The binder covers a largely hydrophobic surface of the Caenorhabditis elegans multifunctional methyltransferase subunit TRM112-like protein, made of helices and neighbouring loops from both ends of the chain. A 66-residue minibinder, it meets this surface mainly through its first and fourth helices. All structures and binding outcomes here are computational estimates, and none has been measured.

Target sequence: MKLFVHNFMSSRFLKNVTVGYPLNLVVKQFVEKDIEFDRDNTIVMLDRIQYEALIVAAAAVNQSDRIPREKPEKWDELTDEQLRVFHHLLMNIDVIDGELICPETKTVFPIRDGIPNMLKVDAEK

Starting binder: GMSEKQADRQMKWMEIFLFSRGKFDEVIKIPKKNAKSAAKALEELYDLLDKMDGGLAKLIKFVLNN

Folding the sequences together gives this model.
């Protein structure tokens, strides 16, 4: 699971869930990839995300200290060096094993082989 | 071209992604209608996302292909 994708996922499909976003993330294993940086694409991606959810995901991989606590005002004013850090978080971290957790009900969706299982909700958890 | 295994993996991702975004009823039907072709199911799932948000569809496609 790429952290970019985490940013758009919610558990609002669950009964009696009103705030199912952002999903909490527990990482048991991740790998780092070498996807090529593209400045313009990175800015387009950053314009689409919720920064608070990116902080949640970055914290789950112990890398939230690499980005500002507050969202930068204008993405296109950052240097390539600064944007490469965001590219790394969004695209070059791939969560292989872990869990997504509803912030409201604490329902657990396991991540196995990089794919979260949200179609079979564990009724006992 | 995309392998059958890659198409199946991306189809599962698109199903989960669209489900998480509240398109439950439409999403469940697409893999069943296209049981013989994961690639065709995947194409229909991308078309559904593109109708919802074409800019996001391009980005999600880029992410799933990398």
């Amino acid at each position: 699971m790429k952290l970019f994708v985490h940013n758009f996922m919610s558990s609002r499909f669950l009964k009696n869930v009103t705030v199912g976003y952002p999903l909490n993330l527990v990482v048991k294993q991740f790998v780092e990839k070498d996807i090529e940086f593209d400045r313009d694409n990175t800015i387009v991606m950053l314009d689409r995300i919720q920064y608070e959810a990116l902080i949640v995901a970055a914290a789950a991989v112990n890398q939230s200290d690499r980005i500002p606590r507050e969202k930068p005002e204008k993405w296109d004013e950052l240097t390539d060096e600064q944007l490469r850090v965001f590219h790394h978080l969004l695209m070059n971290i791939d969560v292989i094993d872990g869990e997504l957790i509803c912030p409201e009900t604490k329902t657990v969706f396991p991540i196995r082989d990089g794919i979260p299982n949200m179609l079979k909700v564990d009724a006992e958890k | 071209g995309m392998s059958e295994k890659q198409a199946d993996r991306q189809m599962k991702w698109m199903e989960i992604f669209l489900f998480s975004r509240g398109k439950f009823d439409e999403v469940i039907k697409i893999p069943k209608k296209n049981a013989k072709s994961a690639a065709k199911a995947l194409e229909e799932l991308y078309d559904l996302l593109d109708k919802m948000d074409g800019g996001l569809a391009k980005l999600i496609k880029f992410v799933l292909n990398n």

Each round mutates the working design, the best binder so far.

## Round 1: position 20

Serine 20 to alanine alters a first-helix residue that hydrogen bonds to the target's Ser10 through both side chain and backbone, and touches Met118. The variant comes out far behind in the prediction. Alanine keeps the backbone bond and the Met118 contact, so the missing hydroxyl bond is the likely cost, though binder Arg9 also loses its salt bridge to target Asp113.

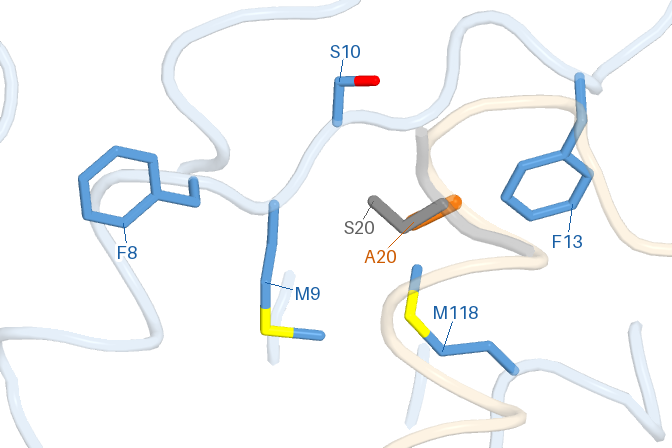
Serine 20 to alanine, with the old side chain gray, the new one orange and target residues, including Ser10 and Met118, blue. Here and below, any dashes link polar atoms that lie close in one sampled model; a bond that most other predictions lack is treated as absent in the text.

## Round 2: position 59

Leucine 59 to aspartate replaces a fourth-helix side chain nestled against target Phe4, Val44, Met45 and Arg48. It is predicted to be strongly deleterious. The binder can no longer be placed reliably, probably because burying a charge in this greasy patch is costly.

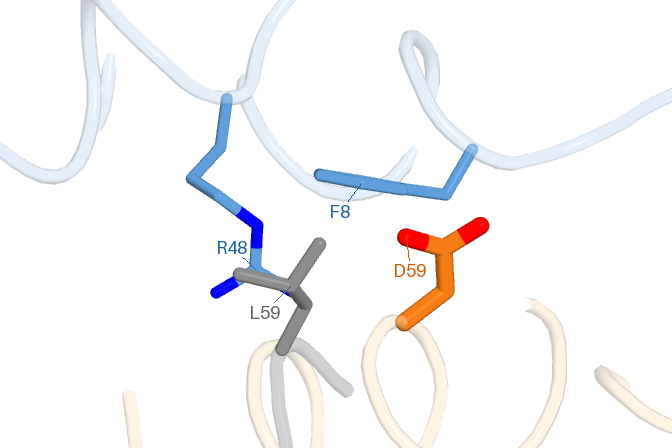
Leucine 59 to aspartate near target Phe8 and Arg48, with the old binder overlaid on the new pose.

## Round 3: position 53

Aspartate 53 to tryptophan changes a loop residue that forms a salt bridge with target Arg48. The prediction puts it behind the working design. Tryptophan only grazes the arginine, apparently a poor trade for a charge pair.

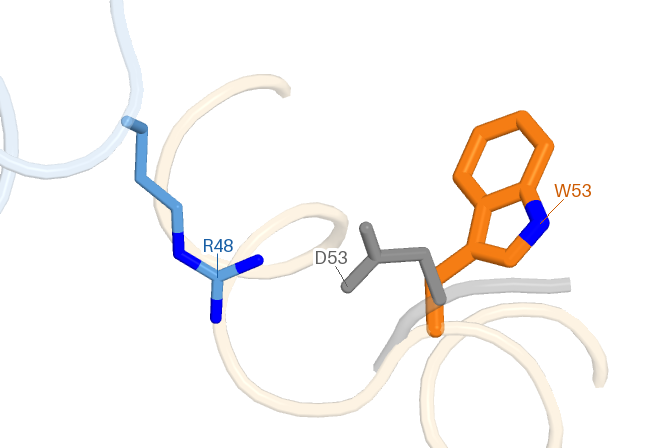
Aspartate 53 to tryptophan beside target Arg48.

## Round 4: position 63

The binder's Val63 rests against target Lys2, Phe4, Val5 and Met91. Mutating valine 63 to tyrosine leaves the design far behind in the prediction. Tyrosine reaches target Ile35 but leaves Val5, and first-helix contacts rearrange, suggesting that the bulky ring shifts the whole binder.

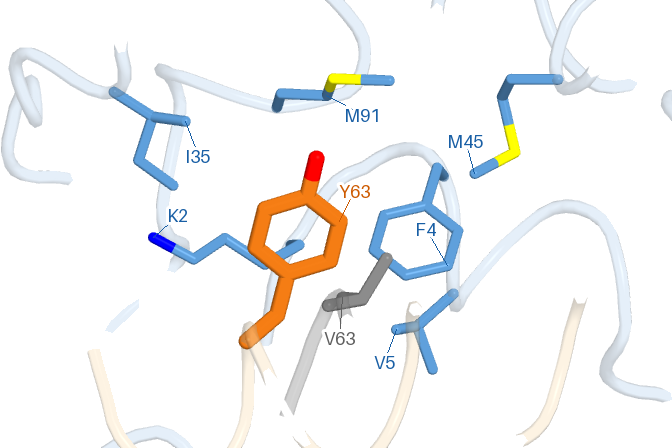
Valine 63 to tyrosine among target Lys2, Phe4, Val5, Ile35 and Met91.

## Round 5: position 17

Phenylalanine 17 to isoleucine replaces a first-helix ring lying on target Val5 and Phe8. The mutation is predicted to be beneficial and joins the working design. Isoleucine keeps only Val5, but binder Ile16 now meets target Met9, and binder Ser20 settles against target Ser10. The smaller side chain may let the helix sit closer.

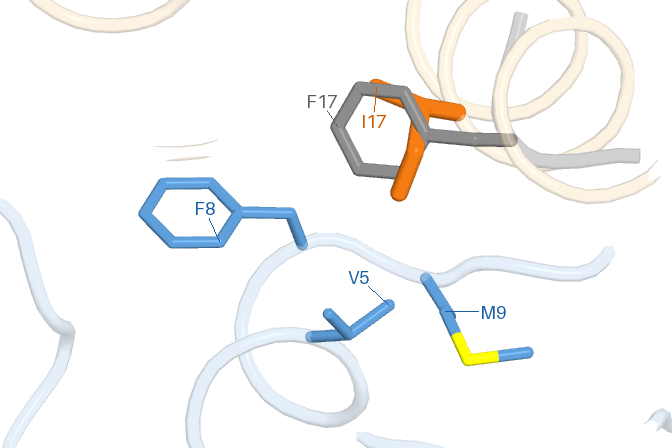
Phenylalanine 17 to isoleucine with target Val5, Phe8 and Met9.

## Round 6: position 53

Aspartate 53 to tryptophan, at the salt bridge to target Arg48, is now tried with Ile17 in the binder. It comes out far behind in the prediction. A backbone hydrogen bond to Arg48 replaces the bridge, and binder Arg9 loses its polar links to target Asp113. Both rounds at this position suggest that the charge pair matters.

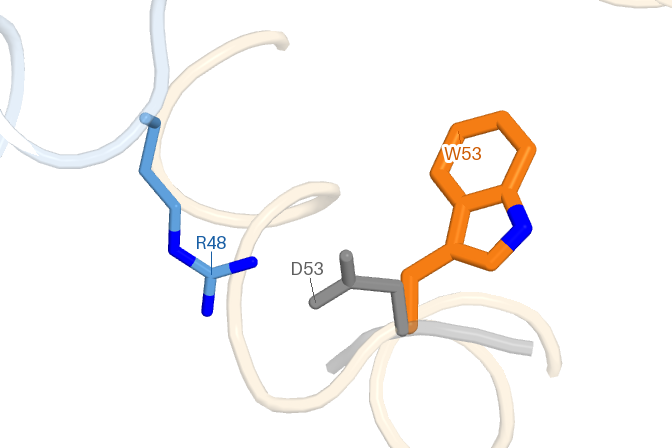
Aspartate 53 to tryptophan next to target Arg48.

## Round 7: positions 16, 19, 55 and 62

This round combines isoleucine 16 to leucine, phenylalanine 19 to glutamate, glycine 55 to tyrosine and phenylalanine 62 to leucine. Beforehand, Ile16 touches target Met9, Pro116 and Met118, Phe19 covers target Phe13 and Leu119, Gly55 skims target Arg48, and Phe62 meets target Met91. The set is predicted to be strongly deleterious. No dependable complex emerges. Glutamate facing hydrophobic residues is a plausible cause, but its effect is not isolated.

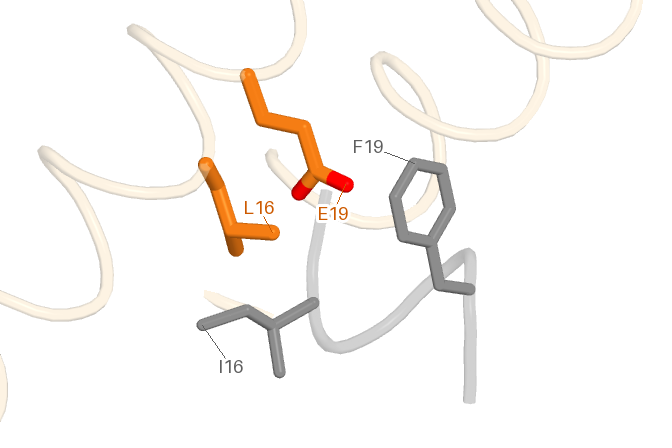
Isoleucine 16 to leucine and phenylalanine 19 to glutamate, with the old binder overlaid on the new pose and no target residue near enough to draw.

## Round 8: positions 9, 16, 17 and 20

Arginine 9 to asparagine, isoleucine 16 to valine, isoleucine 17 to leucine and serine 20 to phenylalanine all fall in the first helix. The arginine bonds to target Asp113 and the serine to Ser10, while the isoleucines cover target Val5, Met9, Pro116 and Met118. This variant falls far behind in the prediction. Its placement is uncertain, so contacts cannot explain the result, though losing the serine hydroxyl may contribute.

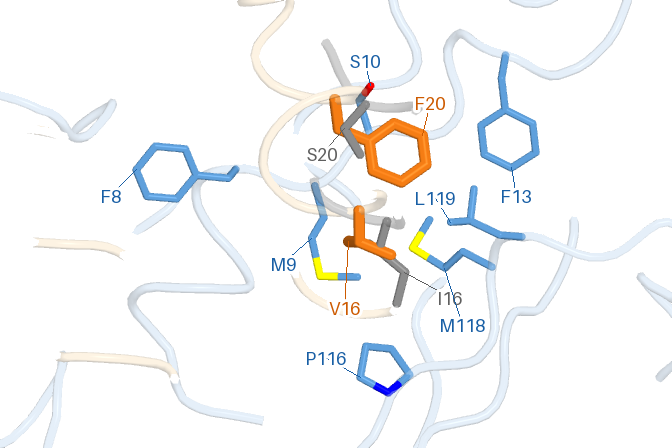
Serine 20 to phenylalanine and isoleucine 16 to valine near target Met9, Ser10, Pro116 and Met118.

## Round 9: position 56

Leucine 56 to tryptophan enlarges a fourth-helix residue that leans on target Phe8. The change is predicted to be deleterious. Tryptophan additionally reaches target Phe4, Asn7, Arg48 and Ile49, but binder Trp13, Ile16 and Ser20 all lose target Met9. Extra bulk under one helix seems to unseat the other.

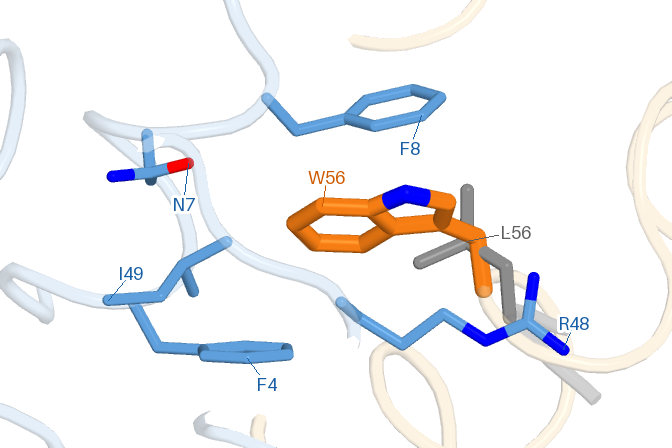
Leucine 56 to tryptophan among target Phe4, Asn7, Phe8, Arg48 and Ile49.

## Round 10: positions 15, 56, 59 and 63

The mutations are glutamate 15 to tyrosine, leucine 56 to glutamate, leucine 59 to phenylalanine and valine 63 to tryptophan. Glu15 only brushes target Leu119, while the others cover the patch around target Phe4, Phe8, Met45 and Met91. Together they come out far behind in the prediction. No trustworthy binding mode is found, perhaps because the patch must take both a charge and larger rings.

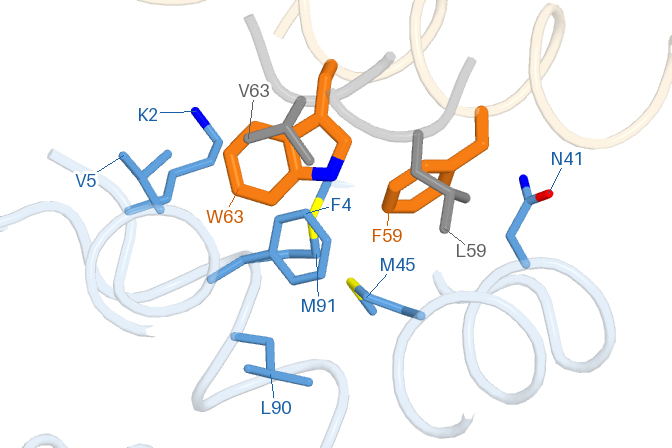
Valine 63 to tryptophan and leucine 59 to phenylalanine near target Phe4, Val5, Met45 and Met91.

## Round 11: positions 13, 15, 59 and 60

Tryptophan 13 to methionine comes with glutamate 15 to threonine, leucine 59 to glutamine and isoleucine 60 to methionine. Trp13 lies against target Met1, Val5, Met9 and Pro116, Glu15 is near target Leu119, and Leu59 and Ile60 share target Phe4. The set is predicted to be neutral and is not kept. Met13 trades target Met9 for Ile115, Thr15 stays peripheral, and Met60 adds target Phe8. Gln59 retains target Phe4 and Met45 and hydrogen bonds to Asn41, so an uncharged polar group may be tolerable there.

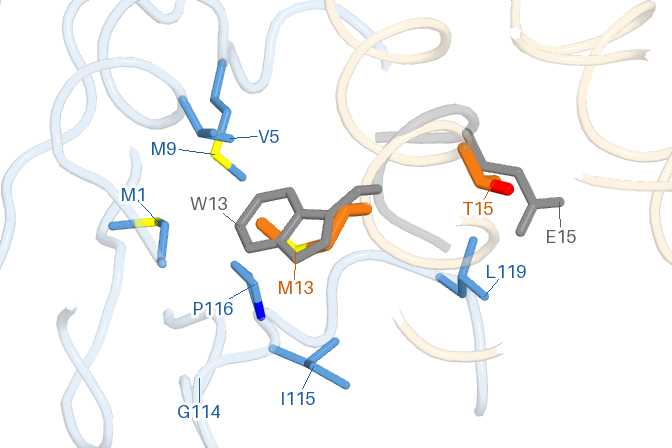
Tryptophan 13 to methionine and glutamate 15 to threonine with target Met1, Val5, Ile115, Pro116 and Leu119.

## Round 12: position 24

Phenylalanine 24 to methionine affects a second-helix residue with no lasting target contact. It comes out about level in the prediction and is set aside. Methionine scarcely reaches target Phe13, consistent with a position on the rim.

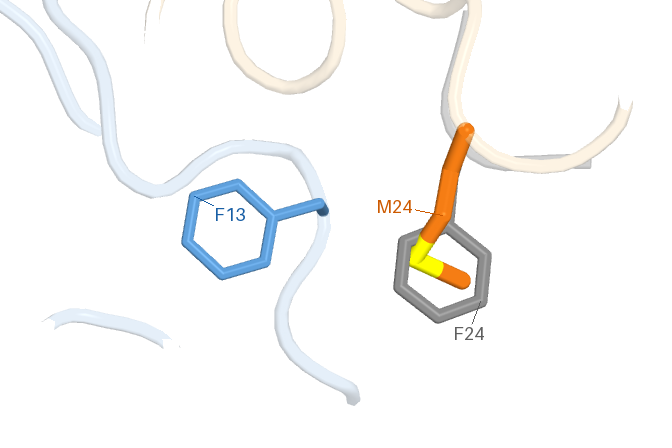
Phenylalanine 24 to methionine near target Phe13.

## Round 13: position 19

Phenylalanine 19 to isoleucine swaps the ring covering target Phe13 and Leu119 for a branched side chain. The variant comes out ahead in the prediction and becomes the working design. Isoleucine keeps both partners, and binder Phe24 now reaches target Phe13, possibly using the freed space.

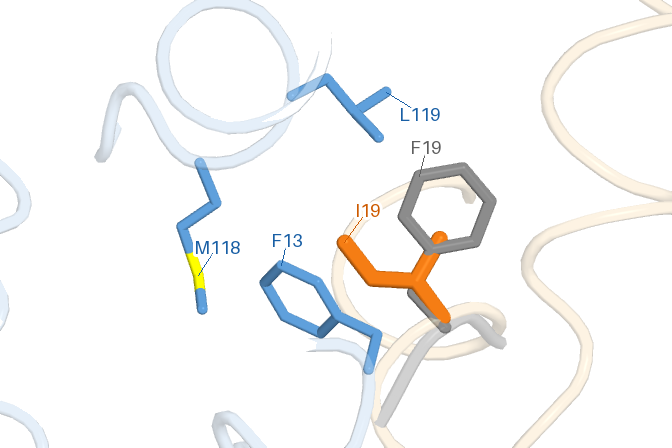
Phenylalanine 19 to isoleucine with target Phe13, Met118 and Leu119.

## Round 14: positions 13, 16, 31 and 60

Here tryptophan 13 to methionine and isoleucine 60 to methionine accompany isoleucine 16 to alanine and proline 31 to leucine. Trp13 and Ile16 share target Met9 and Pro116, Ile60 touches target Phe4, and Pro31 has no regular partner. The combination is predicted to be beneficial and is carried forward. Met13 gives up target Met9, Ala16 makes only faint contact, and Met60 spans target Phe4 and Phe8. Leu31 stays off the interface, though removing proline could steady the second helix. No single mutation can take the credit.

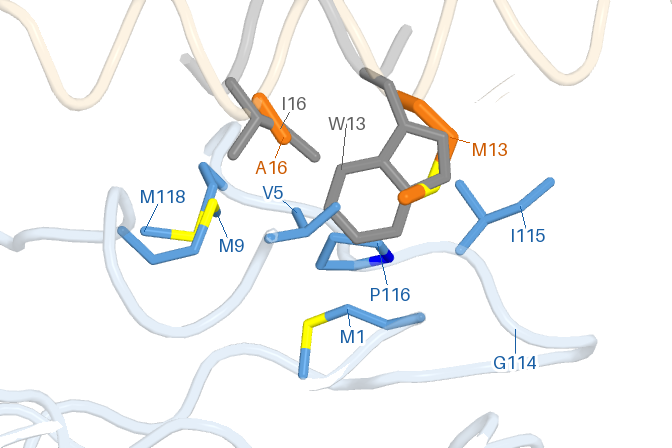
Tryptophan 13 to methionine and isoleucine 16 to alanine with target Val5, Met9, Ile115, Pro116 and Met118.

## Round 15: positions 9, 24, 55 and 66

This round makes arginine 9 to asparagine, phenylalanine 24 to tyrosine, glycine 55 to glutamine and asparagine 66 to phenylalanine. In that order, the old residues pair with target Asp113, touch Leu119, skim Arg48 and rest on Ile35. The result is predicted to be neutral, so the working design stands. Asn9 loses the bonds to target Asp113, while Tyr24 adds target Phe13 and Lys125, Gln55 hydrogen bonds to target Arg48, and Phe66 adds target Met91. Gains and losses may cancel.

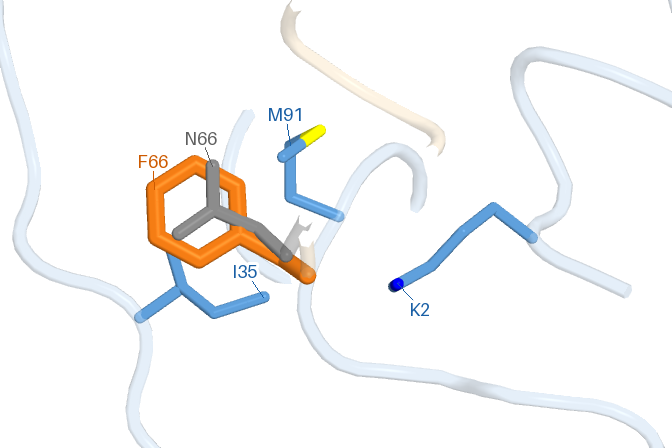
Asparagine 66 to phenylalanine with target Lys2, Ile35 and Met91.

## What the predictions favor

The best design comes from round 14 and is far ahead of the start in the prediction. It carries Met13, Ala16, Ile17, Ile19, Leu31 and Met60.

Its sequence: GMSEKQADRQMKMMEAILISRGKFDEVIKILKKNAKSAAKALEELYDLLDKMDGGLAKLMKFVLNN

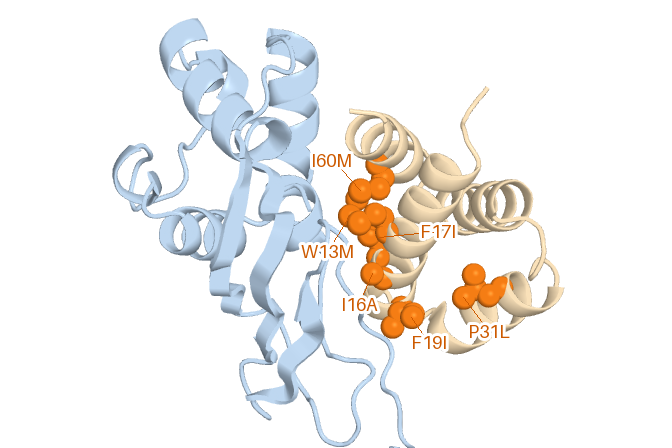
The whole final complex, with the target pale blue, the binder pale orange and side chains that differ from the start as orange spheres.

The predictions favor moderately sized hydrophobic side chains on both contact helices. On the first, binder Met13 and Ile17 cover target Val5, and binder Ile19 covers target Phe13 and Leu119. Isoleucine is preferred to phenylalanine at both 17 and 19. On the fourth, binder Leu56, Leu59, Met60 and Val63 surround target Phe4 and extend to Phe8, Met45 and Met91.

The favored polar anchors are binder Ser20, bonded to the backbone of target Ser10, and binder Asp53, paired with target Arg48. Binder Arg9 pairs with target Asp113, but appears replaceable alongside other changes, and position 24 looks tolerant.

The predictions argue against removing the Ser20 hydroxyl, exchanging Asp53 for a bulky hydrophobic residue, burying a negative charge at 59, or placing large aromatics at 56 or 63, even when they reach new parts of the target.